The binder covered a patch near the C-terminal end of triosephosphate isomerase from Thermus thermophilus, where two helices and their neighboring loops offered small nonpolar surfaces, a few charged side chains and exposed backbone.

Target sequence: MRRVLVAGNWKMHKTPSEARVWFAELKRLLPPLQSEAAVLPAFPILPVAKEVLAETQVGYGAQDVSAHKEGAYTGEVSARMLSDLGCRYAIVGHSERRRYHGETDALVAEKAKRLLEEGITPILCVGEPLEVREKGEAVPYTLRQLRGSLEGVEPPGPEALVIAYEPVWAIGTGKNATPEDAEAMHQAIRKALSERYGEAFASRVRILYGGSVNPKNFADLLSMPNVDGGLVGGASLELESFLALLRIAG

Starting minibinder, 67 residues: LRSFSEVIDSEVGVELLTPEEIRILRQVYKEAHRVATDDASLARAVEAYVSEQPPETAEKFRRVLAA

Nothing was measured in a laboratory: every structure and outcome here was a computed prediction.

At the start, the binder's first helix lay against target Ala219, Asp220 and Ser223. Its third helix reached from target Gln34 and the C-terminal Gly250 to the loop around target Pro225.

## Variant 1: position 23

The first edit changed binder arginine 23 to tyrosine, in the third helix, where the arginine had rested against target Gln34 and Gly250. The variant ranked worse than the start and was dropped. Tyrosine kept both contacts and added target Val4 and Ser35, but the binder's N-terminal end lost hydrogen bonds to target Asp220. Accommodating the ring may have shifted the binder.

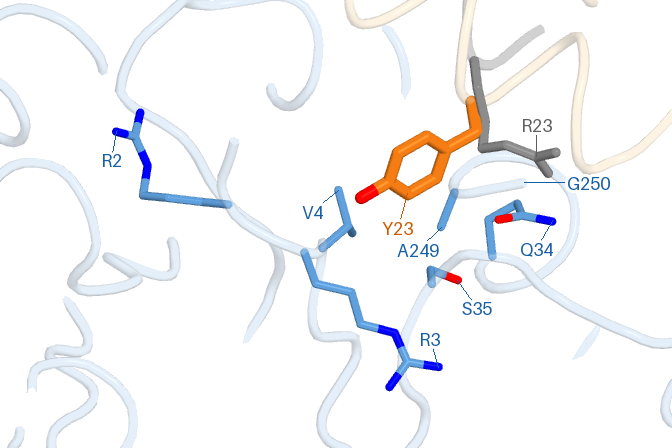
Arginine 23 (gray) to tyrosine (orange), with target residues including Val4, Gln34 and Gly250 in blue. The close-ups each come from a single predicted structure, whose polar contacts are dashed; only those that persist from model to model count as bonds in the text.

## Variant 2: position 30

Binder Lys30, in the third helix, hydrogen-bonded to the backbone of target Leu222, Met224 and Val227 and lay against Ser223 and Pro225. Changing lysine 30 to glycine was predicted to impair binding severely, and lysine stayed. The binder could no longer be placed reliably. Glycine probably cost both an amine suited to backbone carbonyls and some helix stability.

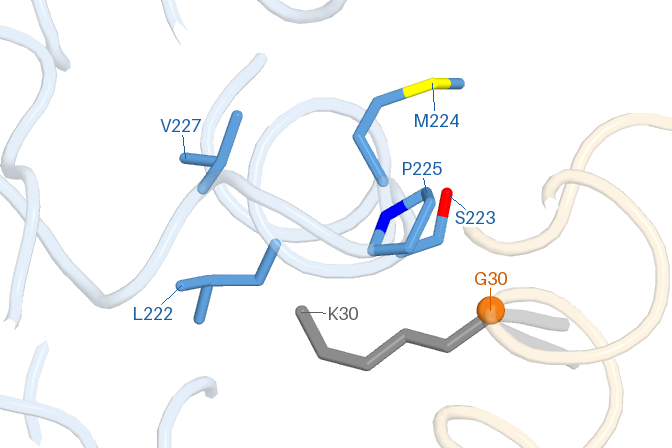
Lysine 30 to glycine, beside target Leu222 through Pro225 and Val227.

## Variant 3: position 15

Binder glutamate 15 to arginine reversed a charge in the second helix, at a site with no persistent target contact. The variant ranked far better and became the best design so far. Arginine found no lasting partner either, and the first helix lost some contacts, so the contacts did not explain the gain. A longer-range electrostatic effect was one possibility.

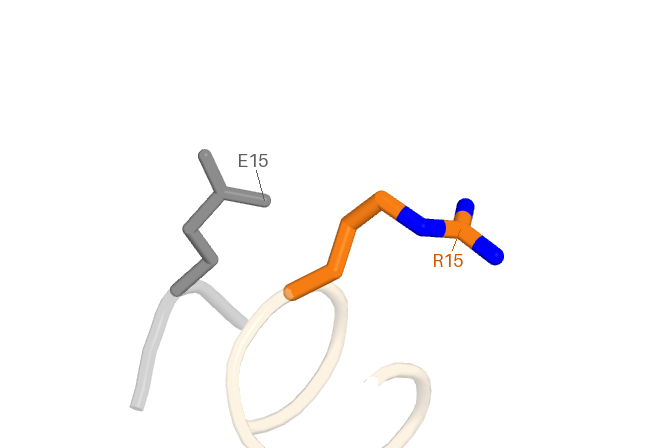
Glutamate 15 to arginine, with no target residue near enough to show.

## Variant 4: position 4

In the binder's first helix, Phe4 covered target Ala219 and Ser223 while its backbone hydrogen-bonded to Asp220. With the edit of phenylalanine 4 to leucine, predicted binding was weaker, so the variant was set aside. Leucine kept the same partners, but binder Lys30 lost its backbone bond with target Ser223 and its contact with Pro225. The smaller side chain may have seated this design differently.

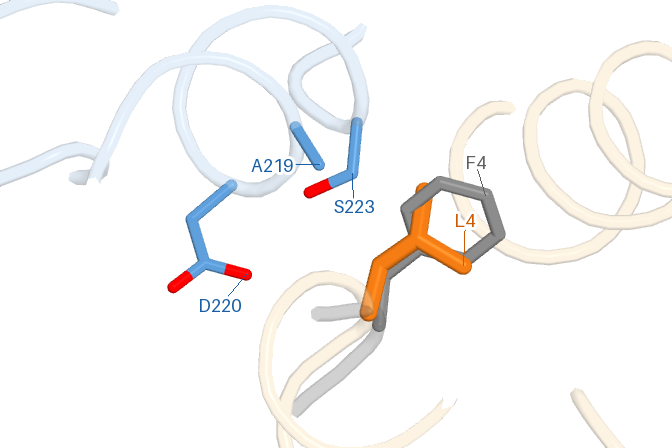
Phenylalanine 4 to leucine, with target Ala219, Asp220 and Ser223.

## Variant 5: positions 3 and 33

This variant combined binder serine 3 to threonine with histidine 33 to arginine. Ser3, in the opening loop, had hydrogen-bonded to target Asp220, and His33, in the third helix, had touched target Met224 and Pro225. The pair was expected to reduce affinity and was not kept. Thr3 only grazed Asp220. Arg33 added hydrogen bonds to target Ser223, but binder Lys30 lost backbone partners there and on either side, suggesting competition between the two long, positive side chains.

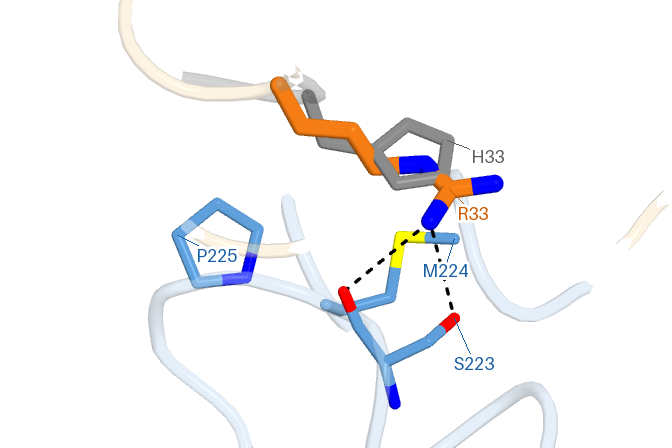
Histidine 33 to arginine, near target Ser223, Met224 and Pro225.

## Variant 6: positions 4 and 29

Binder phenylalanine 4 to valine came with tyrosine 29 to glutamine. Phe4 had covered target Ala219 and Ser223, and Tyr29 had brushed the same serine from the third helix. The result ranked far worse and was discarded. No reliable bound arrangement emerged. Removing both rings may have stripped nonpolar support from around Ser223, though neither edit could be blamed alone.

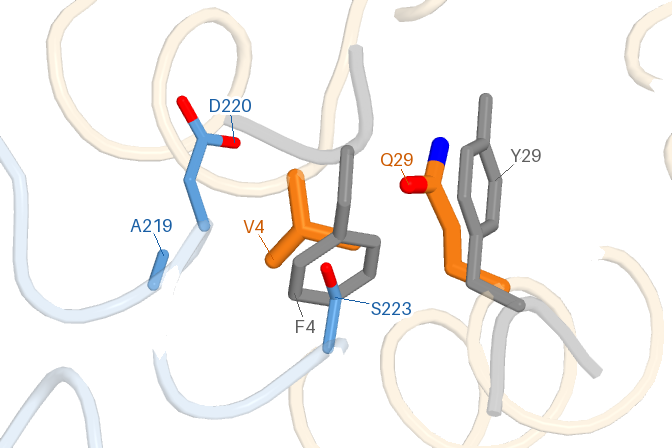
Phenylalanine 4 to valine and tyrosine 29 to glutamine, with target Ala219, Asp220 and Ser223.

## Variant 7: positions 8 and 23

Binder Ile8, in the first helix, lightly touched target Ala219, while binder Arg23 leaned on target Gln34. Changing isoleucine 8 to threonine and arginine 23 to histidine made predicted binding much weaker, and neither edit survived. Thr8 had no stable contact, His23 lay against target Gly250 instead, and binder Lys30 lost hydrogen bonds. Added polarity at position 8 or lost reach and charge at 23 could have contributed.

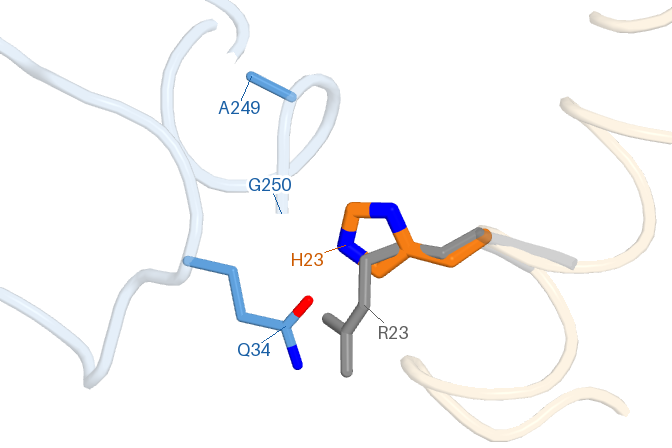
Arginine 23 to histidine, beside target Gln34, Ala249 and Gly250.

## Variant 8: position 23

Binder arginine 23 to threonine shortened the side chain lying against target Gln34. This edit was expected to reduce affinity sharply, and arginine remained. Threonine formed a hydrogen bond to Gln34, while binder Ser5 rearranged its contacts and lost one to target Asp220. Together with the tyrosine and histidine variants, this suggested that arginine's length and charge mattered, perhaps because the target's terminal carboxylate was nearby.

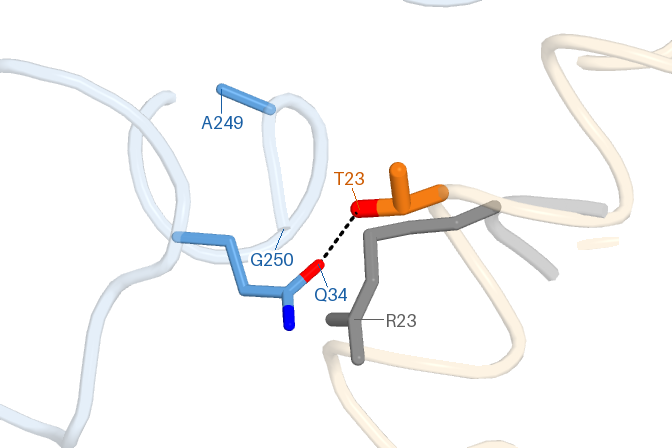
Arginine 23 to threonine, beside target Gln34, Ala249 and Gly250.

## Variant 9: positions 8 and 9

The binder's first helix received isoleucine 8 to valine and aspartate 9 to asparagine. Ile8 had only skimmed target Ala219, and Asp9 had lacked a regular partner. The pair was predicted to improve binding and was carried forward. Val8 settled against Ala219, its backbone hydrogen-bonding to target Arg247, and Asn9 bonded to the backbone of target Pro215. Binder Ser5 gained hydrogen bonds as Lys30 lost some. A smaller nonpolar group and an amide that, unlike aspartate, could donate a hydrogen bond plausibly seated this helix more closely.

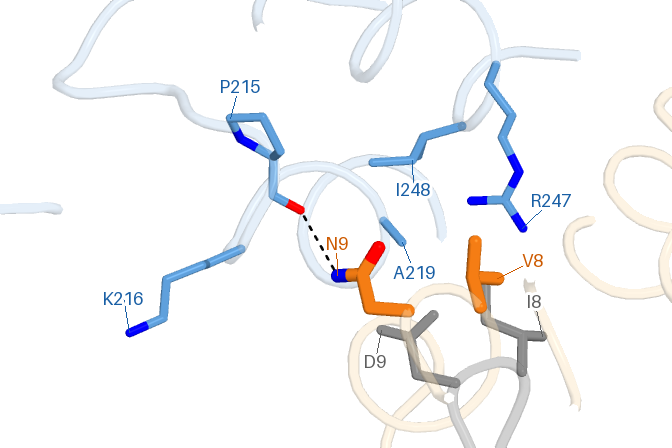
Isoleucine 8 to valine and aspartate 9 to asparagine, near target Pro215, Ala219 and Arg247.

## Variant 10: position 4

Binder phenylalanine 4 to isoleucine replaced the ring over target Ala219 and Ser223. It ranked worse than the best design so far and was dropped. Isoleucine retained Ala219 and the backbone bond to target Asp220 but no longer reached Ser223, and binder Val8 and Tyr29 also lost contacts. A side chain branching so near the backbone seemed less able to span this surface.

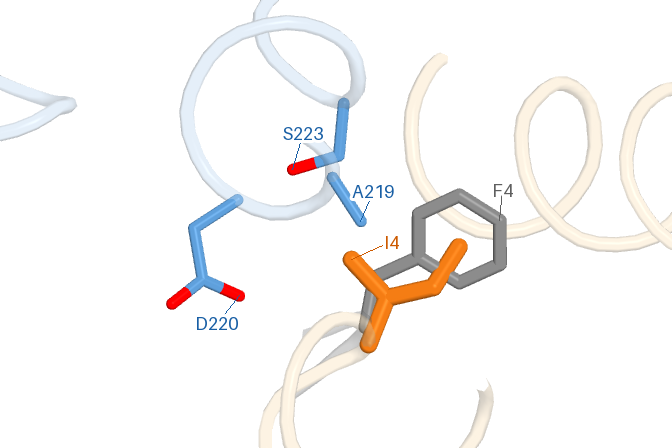
Phenylalanine 4 to isoleucine, with target Ala219, Asp220 and Ser223.

## Variant 11: positions 9 and 19

Binder asparagine 9 to aspartate was paired with proline 19 to histidine. Asn9 had bonded to the backbone of target Pro215, and Pro19, early in the third helix, had touched target Leu33 and Gly250. Predicted binding was far weaker, so both edits were left behind. Neither new residue held a target contact, and binder Ser5 lost backbone partners. Aspartate's inability to donate to a carbonyl probably explained the broken Pro215 bond, but histidine may have shared in the overall loss.

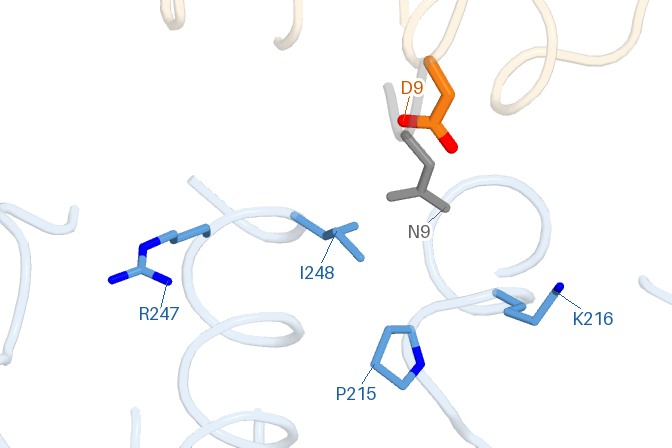
Asparagine 9 to aspartate, near target Pro215, Lys216, Arg247 and Ile248.

## Variant 12: positions 29 and 34

The binder's third helix took tyrosine 29 to serine and arginine 34 to phenylalanine. Tyr29 had rested on target Ser223, and Arg34 on target Pro225, close to the like charge of target Arg2. The combination was predicted to impair binding greatly and was rejected. Ser29 scarcely reached Ser223, Phe34 made no lasting contact, and binder Lys30 lost its packing against the loop. Lost packing apparently outweighed any relief from charge repulsion.

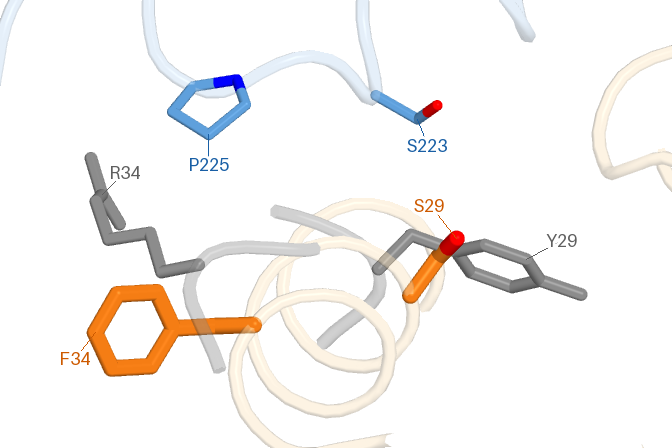
Tyrosine 29 to serine and arginine 34 to phenylalanine, with target Ser223 and Pro225.

## Variant 13: positions 4 and 27

Binder phenylalanine 4 to valine, over target Ala219 and Ser223, was joined by glutamine 27 to isoleucine, at a third-helix site touching target Met1. The variant ranked worse and was not adopted. Val4 contacted target Ala219 and Asp220 but missed Ser223, Ile27 had no regular partner, and target Arg247 switched to other binder backbone groups. Valine's short reach was a plausible cause, although it was not isolated.

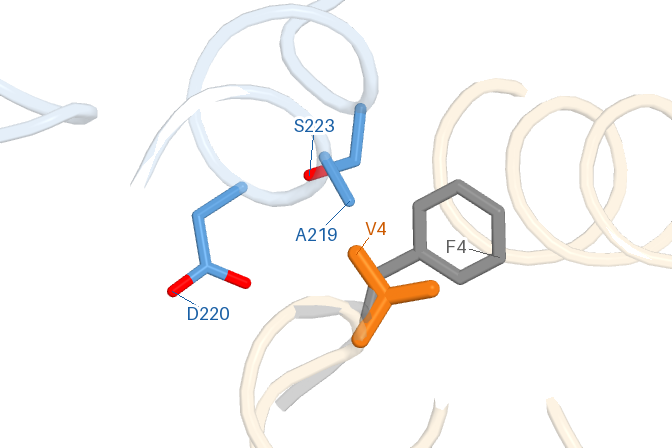
Phenylalanine 4 to valine, with target Ala219, Asp220 and Ser223.

## Variant 14: positions 19 and 22

In the binder's third helix, Pro19 met target Leu33 and Gly250, and Ile22 met target Arg247. Changing proline 19 to histidine and isoleucine 22 to methionine was expected to reduce affinity substantially, and neither was kept. Both new side chains lay against Arg247, which gained a hydrogen bond to binder Asn9 but lost those to the backbone of binder Val8 and Gly13. Crowding may have displaced the arginine. Histidine was again suspect, but had not been tested alone.

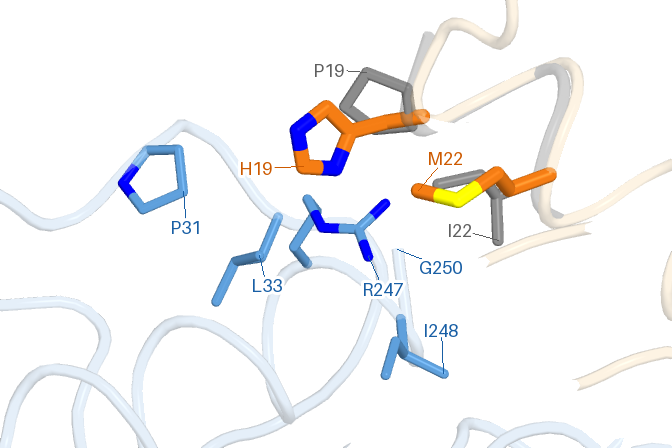
Proline 19 to histidine and isoleucine 22 to methionine, near target Leu33, Arg247 and Gly250.

## Variant 15: positions 4 and 19

Binder phenylalanine 4 to leucine, over target Ala219 and Ser223, accompanied proline 19 to methionine, against target Leu33 and Gly250. The pair ranked slightly better and became the best design so far. Leu4 preserved the ring's contacts, and Met19 touched target Pro31, Arg247 and Gly250. Binder Ile22 gained target Ile248, although Val8 lost its bond to Arg247. Since leucine alone had ranked worse, flexible methionine may have supplied the gain, but that earlier test used a different background.

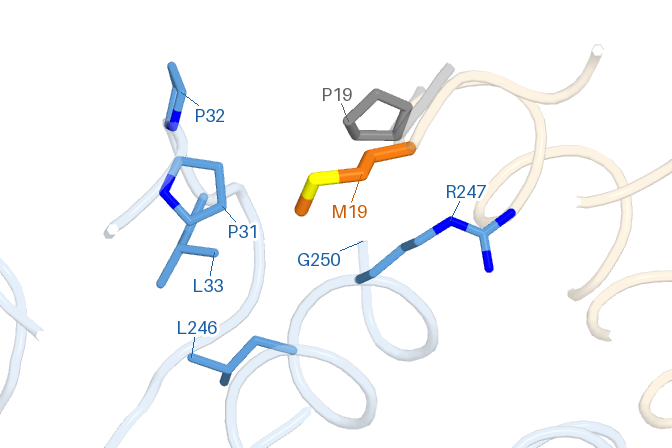
Proline 19 to methionine, near target Pro31, Leu33, Arg247 and Gly250.

## Variant 16: position 19

Binder methionine 19 to tyrosine altered the side chain touching target Pro31, Arg247 and Gly250. Predicted binding was essentially unchanged, and methionine stayed. Tyrosine kept those partners and added target Leu33, while binder Val8 regained its backbone bond to Arg247. The site seemed to accept either large, mostly nonpolar side chain, with no evident reward for the extra contact.

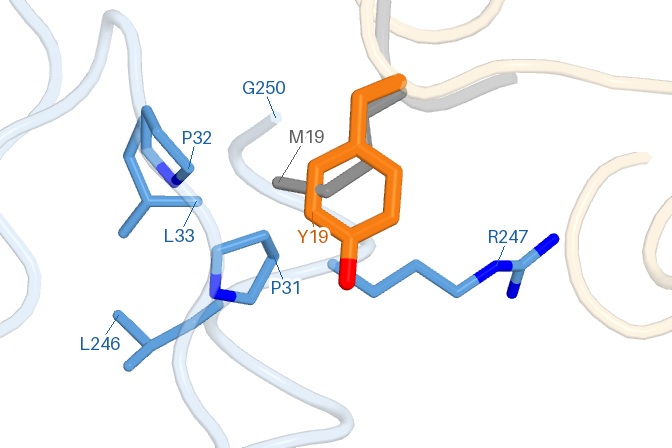
Methionine 19 to tyrosine, near target Pro31, Leu33, Arg247 and Gly250.

## The resulting design and the target's preferences

Variant 15 was the best overall, ranking far better than the start with a confidently predicted interface. It carried phenylalanine 4 to leucine, isoleucine 8 to valine, aspartate 9 to asparagine, glutamate 15 to arginine and proline 19 to methionine.

Final sequence: LRSLSEVVNSEVGVRLLTMEEIRILRQVYKEAHRVATDDASLARAVEAYVSEQPPETAEKFRRVLAA

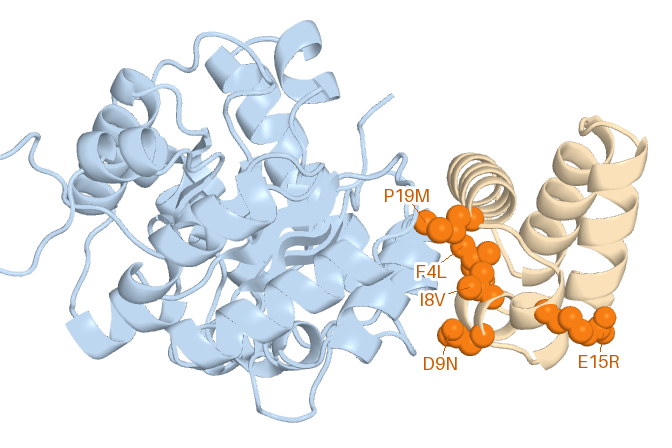
The final complex, with the target pale blue, the binder pale orange and side chains that differ from the start as orange spheres.

At the binder's N-terminal end, the predictions favored small hydrogen-bonding residues, Ser3 and Ser5, facing target Asp220, and a nonpolar residue at position 4 long enough to span target Ala219 and Ser223. Phenylalanine served, as did leucine alongside Met19. Binder Val8 and Asn9 were favored as a pair, meeting target Ala219 and the Pro215 backbone, and arginine was strongly preferred to glutamate at position 15 despite lacking a steady partner.

Along the binder's third helix, the predictions favored methionine or tyrosine at 19, arginine at 23 near target Gln34 and Gly250, and lysine at 30 to reach exposed target backbone. Binder Arg26 bonded to the backbone of target Ile248 and Ala249 but was never varied. Binder Ile22, Tyr29, His33 and Arg34 appeared worth retaining, on the evidence of paired edits only. The predictions argued against glycine at 30, replacing Arg23, and isoleucine at 4, and less certainly against valine at 4 and histidine at 19.